Client: My target is a protein-L-isoaspartate O-methyltransferase from Fibrobacterota: MKTEFLNPKVGCERLIKKLRQKGVTDEQVLDAFRKVQRHLFVDGAMYMQAYDDNALPIGFGQTISQPSIVGLMTQLLQLKKDEKILEIGTGSGFQTAILAQFSRRVYTIERNRELGEAARKRLREMGYANIVFKVGDGTCGWLQNAPFDKIIVTAGAPVVPKTLSDQLSIGGRMIIPTGDKKNQKLEIYDRTENGLDCKTMGDVVFVPLIGEHGWEESQ

My starting design is an 86-residue minibinder: MREPNPMMKQFYRKLREALEEVIASGDPELFRQLREALEYLYNYFARKLEEAKKRGGKKAEKEIFEAKFYMGVVRLIRRELEKAER

Here is the predicted structure of the unmutated complex.
């Protein structure tokens, strides 16, 4: 790695340039990457790689997502201010923090208790006041707070859970990877008065979405 | 078990490379930036060490070993940086 990345601000600007090259062109999204200090979400042992455009391990079989994937998914959501957002798969909390730059409220669900509690603590210490955390089965959504204007799922489901699409507002958008372990596509669902419109984007690989309406847990 | 794992070895290598490039540059701004990164990393691992000590147990022993290794690397690199700055 070149020494230019000793300063998080320099590393971040290099990453921003890479994101533009990969199609992240929404300036509000890029500005969120400037505000959310990614190196604070990675293990200190991975500090020198924090601003590379790669996924990095965070334990429990999970990763902090590749920055360009985070940027592209956020851009595709077409976030507006004052929107209520559901995130399935809190993970490190990095994507959560990015979403929190744009929205009135982010509701985020993590299946792994230890990972979820760490993310909640991290984000509270950073001063976020618009994030609501839950440890639980994300495939069930969050009915008490539904409907949501935007839903983002950061784990691959075999098919779109009906529970999640039912919790999407009319005029809302959901982004979710679907397919099997090897062959997933990123899908965009727009809820209209007439039902759901689906667009299929490129190939992706996410960890399995485990839960009642997703993949079964291995026995 | 007393040997550094691949992640620990990579950490040392990357930080050593950064040190060598900073020294070769002669750029006071890069010296400052590396010093700040080393301070952040030392504090990060010191906090990890204290958290592991409070939990205790066999898993904590591995975490303590790893935290001490990372802190040792940071101290070594910091010492070399300070020598080169003089």
């Amino acid at each position: 790695m070149k020494t230019e990345f000793l300063n998080p601000k320099v590393g971040c600007e290099r990453l921003i340039k890479k994101l533009r090259q990969k199609g992240v062109t929404d300036e509000q999204v890029l500005d969120a990457f400037r505000k959310v200090q990614r190196h604070l979400f990675v293990d200190g042992a991975m500090y020198m790689q924090a601003y590379d455009d790669n996924a990095l391990p965070i334990g429990f079989g999970q990763t902090i997502s590749q920055p360009s994937i985070v940027g592209l998914m956020t851009q595709l959501l077409q976030l507006k201010k004052d929107e209520k957002i559901l995130e399935i798969g809190t993970g490190s909390g990095f994507q959560t923090a990015i979403l929190a730059q744009f929205s009135r409220r982010v509701y985020t669900i993590e299946r792994n208790r230890e990972l979820g509690e760490a993310a909640r603590k991290r984000l509270r210490e950073m001063g976020y006041a618009n994030i609501v955390f839950k440890v639980g089965d994300g495939t069930c959504g969050w009915l008490q707070n539904a409907p949501f204007d935007k839903i983002i799922v950061t784990a691959g489901a075999p098919v779109v859970p009906k529970t999640l699409s039912d919790q999407l507002s009319i005029g809302g958008r959901m982004i979710i990877p679907t397919g099997d372990k090897k062959n997933q596509k990123l899908e965009i669902y727009d809820r209209t008065e007439n039902g759901l419109d689906c667009k299929t984007m490129g190939d992706v690989v996410f960890v399995p979405l485990i839960g009642e309406h997703g993949w079964e847990e291995s026995q | 078990m007393r040997e550094p794992n691949p992640m620990m070895k990579q950490f040392y290598r990357k930080l050593r490379e950064a040190l060598e490039e900073v020294i070769a540059s002669g750029d006071p701004e890069l010296f400052r930036q590396l010093r700040e990164a080393l301070e952040y990393l030392y504090n990060y691992f010191a906090r990890k060490l204290e958290e592991a000590k409070k939990r205790g147990g066999k898993k904590a022993e591995k975490e303590i070993f790893e935290a001490k290794f990372y802190m040792g690397v940071v101290r070594l690199i910091r010492r070399e940086l300070e020598k080169a700055e003089r």

Where do they meet?

Consultant: Mainly along the target's loop from D43 to Q49, with its nearby H39 and L40 and its N-terminal T3, L6 and N7. The binder's first two helices supply most of the contacts. Every structure and binding outcome here is computed, not measured.

Client: Design 1 makes F11L and Y44F. The binder's F11 rests on target A45, and its Y44 lies against target D43 and G44, hydrogen bonding to the G44 backbone. Is predicted binding enhanced?

Consultant: No, greatly diminished, and no reliable binding pose emerges. Leucine covers less surface than phenylalanine, and position 44 loses its hydroxyl. Either change could be responsible.

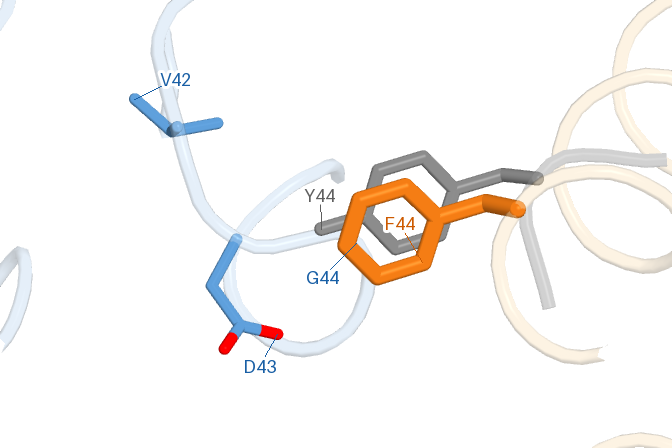
Binder edit Y44F beside target V42, D43 and G44, with the old side chain gray, the new one orange and target residues blue. Here and below, any dashes link polar atoms that lie close in one sampled model; some don't hold up in repeat predictions, and the text doesn't count them.

Client: Design 2 makes Q33E and L41H. Binder Q33 touches target L6 and N7, and binder L41 sits against target G44 and Y47. Would these be expected to mature affinity?

Consultant: No, predicted affinity erodes badly, and the placement becomes uncertain. Both edits put more polar groups against largely nonpolar surface, where shedding water may be costly.

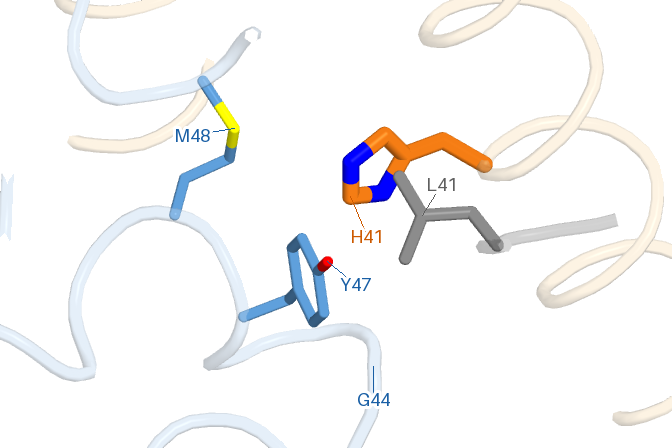
Binder edit L41H with target G44, Y47 and M48.

Client: Design 3 combines L34E, at a leucine touching target L6, with L41Y, at the contact with target G44 and Y47. Would it bind better or worse?

Consultant: Much worse, the prediction says, with no trustworthy pose. Glutamate brings charge to a hydrophobic contact, and tyrosine may be too bulky for leucine's space.

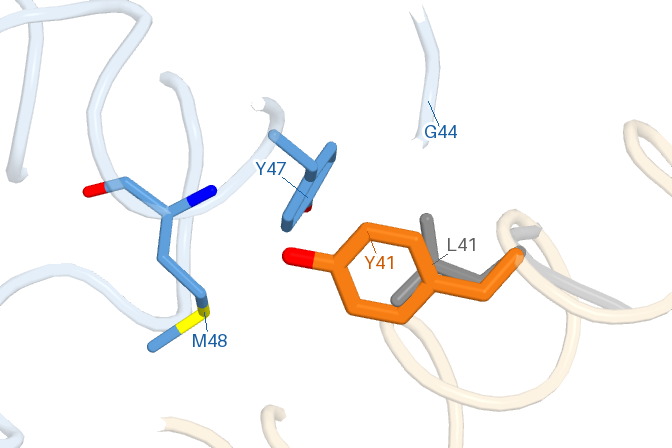
Binder edit L41Y laid onto the earlier pose, near target G44, Y47 and M48.

Client: Design 4 makes E21K and K59G. Binder E21 touches target T3 and hydrogen bonds to its backbone, while binder K59 has no stable contact. Is this a worse binder than the best design so far?

Consultant: Yes, it is predicted to bind far worse. The binder adopts another pose, where neither new residue holds on to the target. Lysine cannot accept a hydrogen bond as glutamate can, and glycine may loosen the binder's third helix.

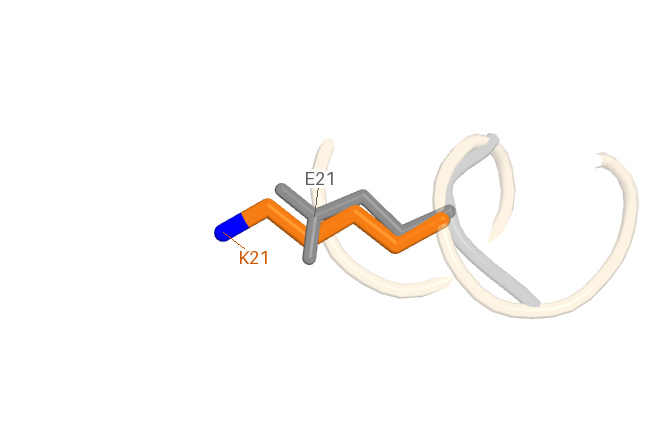
Binder edit E21K, with the old binder laid onto the new pose and no target residue close enough to draw.

Client: Design 5 pairs L41Y, facing target G44 and Y47, with E51R, at a binder position without lasting target contact. Would I regret ordering it?

Consultant: Probably; predicted binding falls sharply and no dependable pose appears. Tyrosine at 41 has now fared badly with different partners, which casts suspicion on it without isolating it.

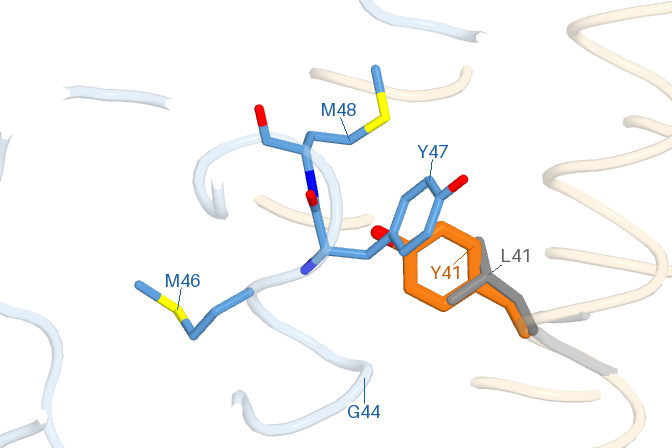
Binder edit L41Y laid onto the earlier pose, among target G44, M46, Y47 and M48.

Client: Design 6 makes E21R, at the hydrogen bond to target T3, and F45S, at a ring lying on target G44 and A45. Does the model show enhanced binding?

Consultant: No, predicted binding is severely diminished, with no convincing placement. Serine probably leaves those small target residues uncovered, and arginine puts positive charge near the target's K2.

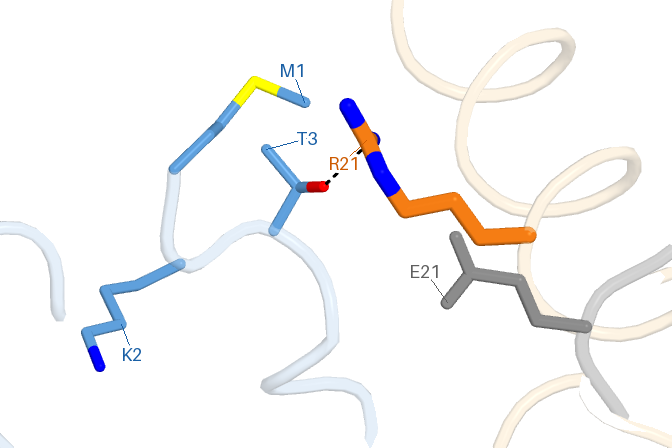
Binder edit E21R beside target M1, K2 and T3.

Client: Design 7 makes M7Q and E17L. Binder M7 covers target A45 and M46, and binder E17 only grazes target T3. Do they mature affinity?

Consultant: No, computed affinity stays about flat. Q7 keeps only target M46, while L17 reaches target K2. Binder F11 and A18 gain target M48 and F5, respectively, but binder E21 loses its hydrogen bond and binder Y40 leaves target H39. The gains and losses may cancel. We keep the starting design.

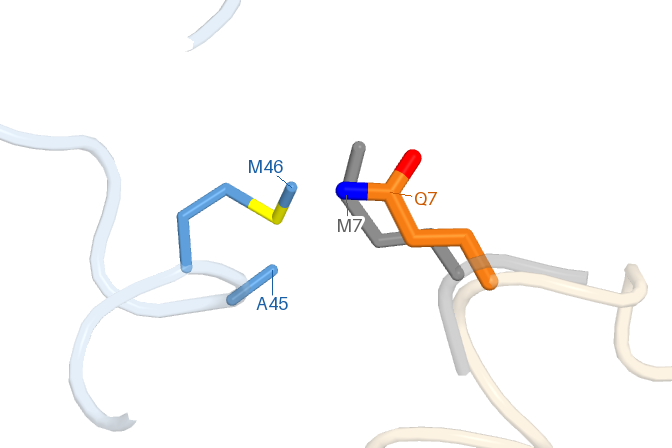
Binder edit M7Q with target A45 and M46.

Client: Design 8 makes K14M and L34M. Binder K14 lies along target M48 and Q49, and binder L34 meets target L6. Better or worse?

Consultant: Better, as predicted, so both edits carry forward into a new best design so far. The methionines keep those same partners. Binder F11 gains target M48, and binder L15 and A18 gain target F5, although E21's hydrogen bond and the contacts from binder Q33 to target N7 and binder A37 to target Y47 disappear. Flexible nonpolar side chains may let the helices settle more snugly, but neither edit can take the credit alone.

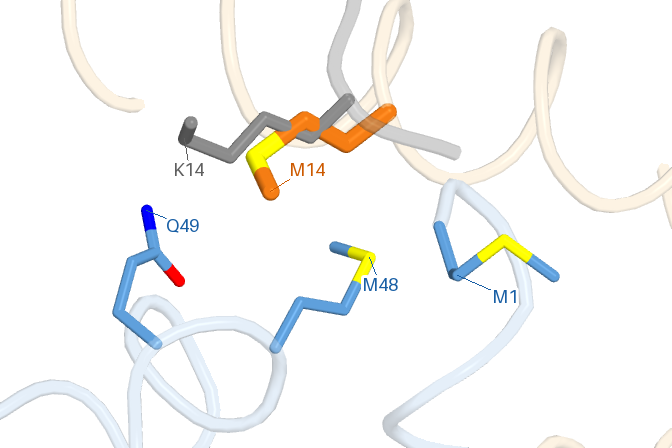
Binder edit K14M near target M1, M48 and Q49.

Client: From there, design 9 makes Y44R and R55L. Binder Y44 contacts target D43 and G44, and binder R55 now forms a salt bridge with target E114. Is this a worse binder than the best design so far?

Consultant: Yes, it is expected to bind worse. R44 touches target G44 and hydrogen bonds to the backbone of target H39 and V42, and binder K48 pairs with target D43. But L55 loses the salt bridge, binder Y40 leaves target L40, and binder L41 leaves target G44. The new polar bonds apparently cannot repay those losses.

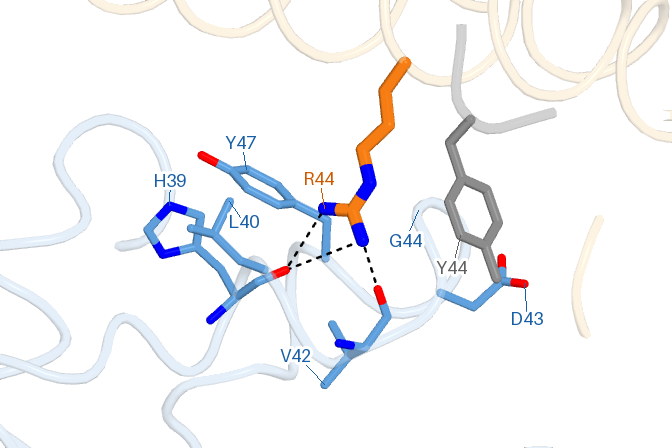
Binder edit Y44R with target H39, V42, D43 and G44.

Client: Design 10 makes A18V and L41N. Binder A18 touches target F5, and binder L41 meets target G44 and Y47. Is it an order I'd regret?

Consultant: Probably; modelled binding gets much worse. V18 meets target K2 and L6 instead, and N41 only brushes its partners. Despite some new contacts elsewhere, binder F11 and L15 both lose target M48, and L15 also loses target F5. Valine may displace the first helix, while asparagine is a poor substitute for a hydrophobic side chain.

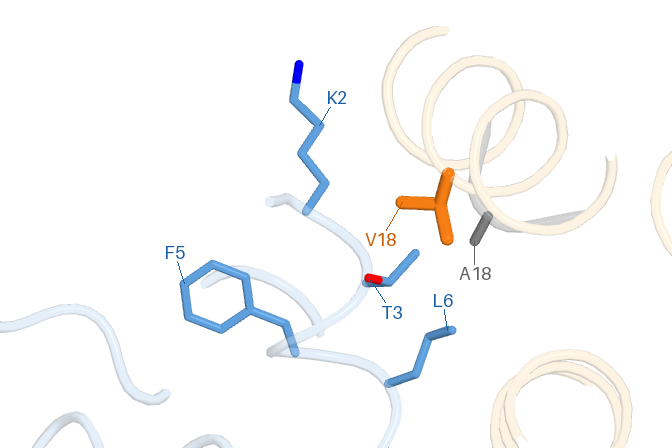
Binder edit A18V among target K2, T3, F5 and L6.

Client: Design 11 makes Q10V, at a residue now just skimming target Q49, and L41A, against target G44 and Y47. Is binding enhanced?

Consultant: No, the prediction is far weaker binding and no reliable pose. Alanine probably leaves a hollow beside the target's Y47, and valine has no side-chain hydrogen bond to offer its Q49.

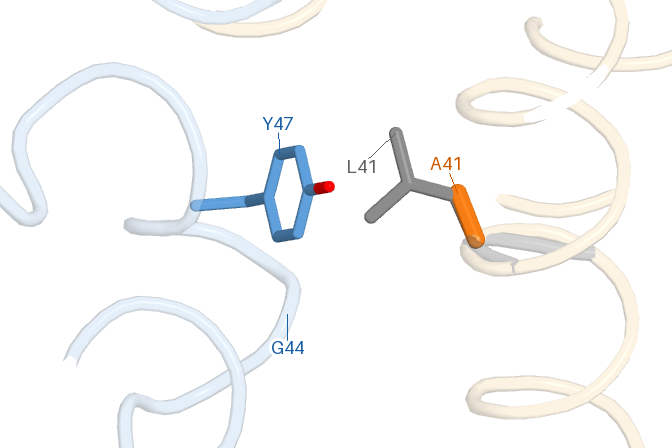
Binder edit L41A laid onto the earlier pose, beside target G44 and Y47.

Client: Design 12 combines E17W, at a residue now touching target K2, with Y44R, over target D43 and G44. Would that count as affinity maturation?

Consultant: No, predicted affinity erodes heavily. The binder moves, with W17 against target R104, and R44 touching target M126 and hydrogen bonding to the backbone of target E125. These contacts belong to another pose, so they don't explain why the original one is lost.

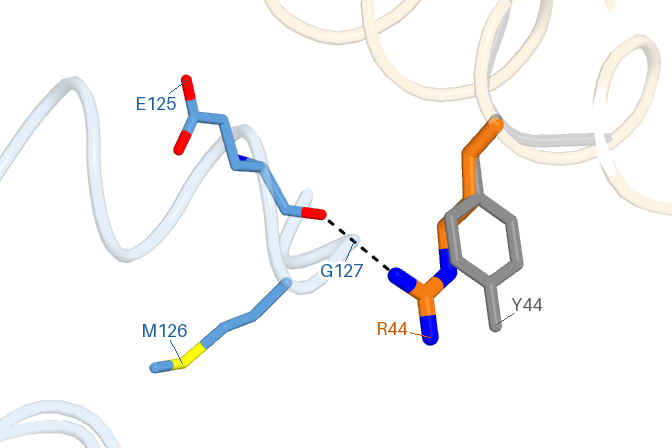
Binder edit Y44R near target E125, M126 and G127, with the old binder laid onto the new pose.

Client: Design 13 makes M14R and Y44W. Binder M14 lies on target M48 and Q49, and binder Y44 covers target D43 and G44, hydrogen bonding to the latter. Does it bind better or worse?

Consultant: Better, by prediction, and both edits join the best design so far. R14 and W44 keep the same neighbors, though W44 lacks the hydrogen bond. Binder Q10 hydrogen bonds to target Q49 and binder E21 to the backbone of target K2, while binder L15 leaves target F5. Tryptophan's broad face may suit the exposed backbone at glycine, and arginine's long stem can pack much as methionine does. Their separate contributions are unknown.

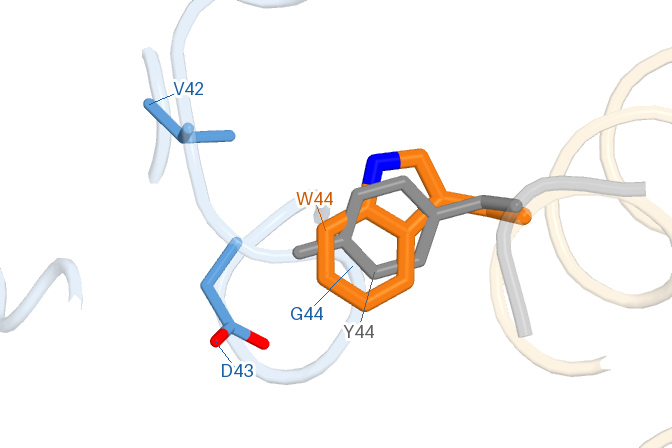
Binder edit Y44W beside target V42, D43 and G44.

Client: Building on that, design 14 makes F11W and F45W. Binder F11 touches target A45 and M48, and binder F45 covers target G44 and A45. Is it worse than the best design so far?

Consultant: No, it should bind about the same, going by the model, so we leave these edits behind. Both tryptophans keep those contacts, and W11 adds a hydrogen bond to the target's G44 backbone. However, binder Q10 loses its hydrogen bond, and binder E17 loses a salt bridge with target K2. Larger rings seem to fit without a net benefit.

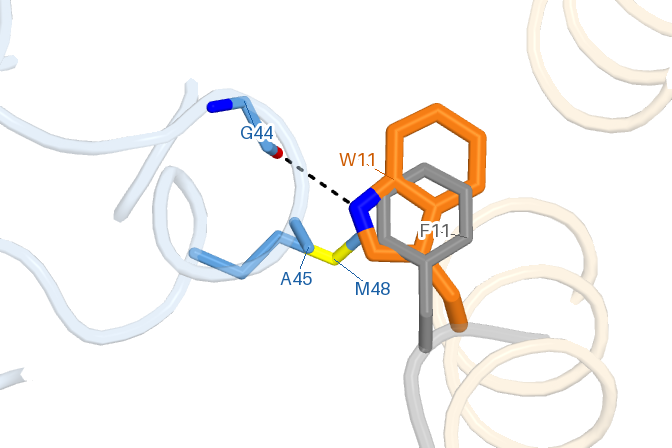
Binder edit F11W with target G44, A45 and M48.

Client: Design 15 makes E17F and E21R. Binder E17 has that salt bridge, while binder E21 touches target K2 and T3 and hydrogen bonds to the K2 backbone. Would I regret this one?

Consultant: Probably; predicted binding gets worse. F17 scarcely reaches target K2, R21 keeps only its contact with target T3, and binder Q10 loses its hydrogen bond. Removing both acids plausibly spoils the match to the target's positively charged N-terminal end.

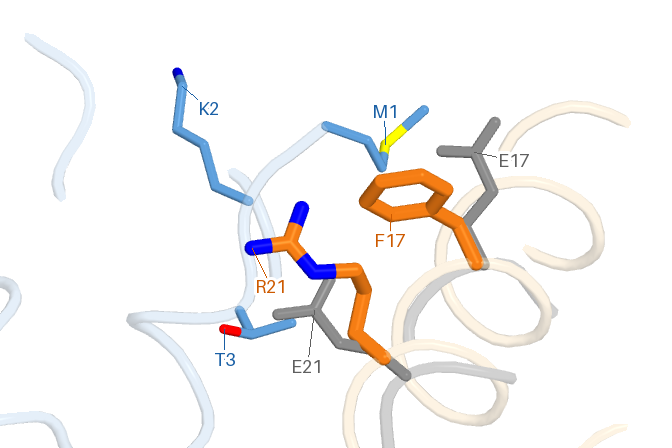
Binder edits E21R and E17F near target M1, K2 and T3.

Client: Design 16 makes L30F and L41I. Binder L30 lightly touches target L6, and binder L41 rests on target G44 and Y47. Is binding enhanced here?

Consultant: No, computed binding is diminished. F30 still hardly meets target L6, and I41 keeps target Y47 but loses G44. The binder's Q10 hydrogen bond and E17 salt bridge also go. Isoleucine branches closer to the backbone than leucine, so shape may matter here as well as hydrophobicity.

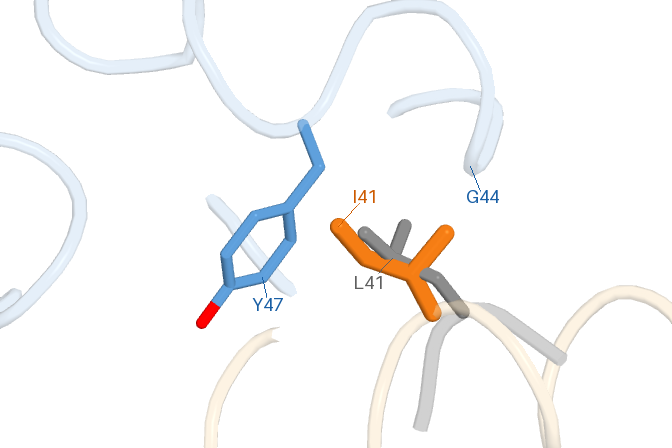
Binder edit L41I beside target G44 and Y47.

Client: Design 17 makes E21T, at the contact with target K2 and T3, and W44A, over target D43 and G44. Do these edits mature affinity?

Consultant: No, predicted affinity erodes steeply. T21 touches only target T3, and A44 has no lasting contact. Binder K48 pairs with target D43, but the Q10 and E17 bonds vanish again. Both replacements are probably too short to reach what their predecessors held.

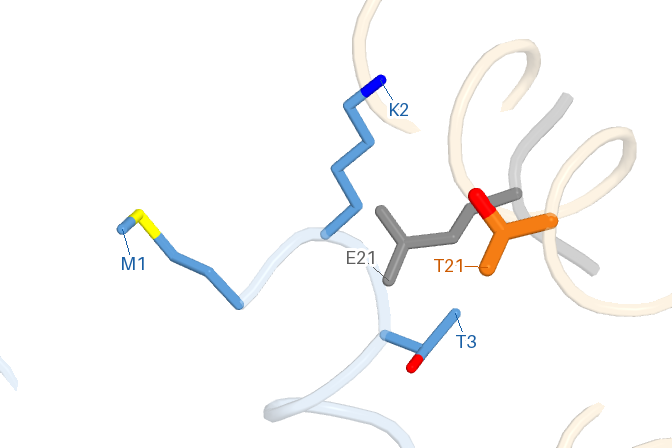
Binder edit E21T with target M1, K2 and T3.

Client: Which design comes out best overall?

Consultant: Design 13, which carries K14R, L34M and Y44W relative to the start. It has a confidently modelled interface and is predicted to bind far better than the starting design: MREPNPMMKQFYRRLREALEEVIASGDPELFRQMREALEYLYNWFARKLEEAKKRGGKKAEKEIFEAKFYMGVVRLIRRELEKAER

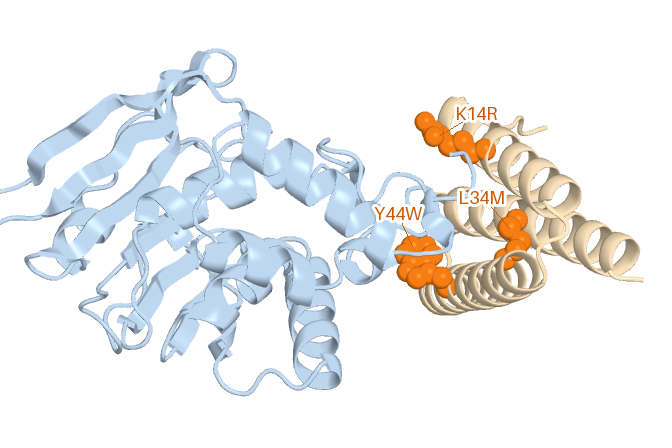
The final complex, with the target pale blue, the binder pale orange and side chains that differ from the start as orange spheres.

Client: So what does this target want from a binder?

Consultant: The predictions favor broad hydrophobic cover over the target's loop from D43 to M48. That means aromatic rings at binder positions 11, 44 and 45, with tryptophan at 44 in the best design, and leucine at 41 against target G44 and Y47. Every design replacing that leucine loses predicted affinity, although each also carries another edit.

Around that core, they favor a long side chain at binder position 14 along target M48 and Q49, and a nonpolar one such as methionine at 34 against target L6. At the edges, they favor keeping binder E21 and, less clearly, E17 near target K2, with binder Q10 facing target Q49 and binder R55 facing target E114.

They argue against shrinking the core side chains, making position 41 polar or bulky, putting arginine at 44 or an acid at 34, and placing positive charge at 21. Since all the edits come in pairs, each preference is an inference.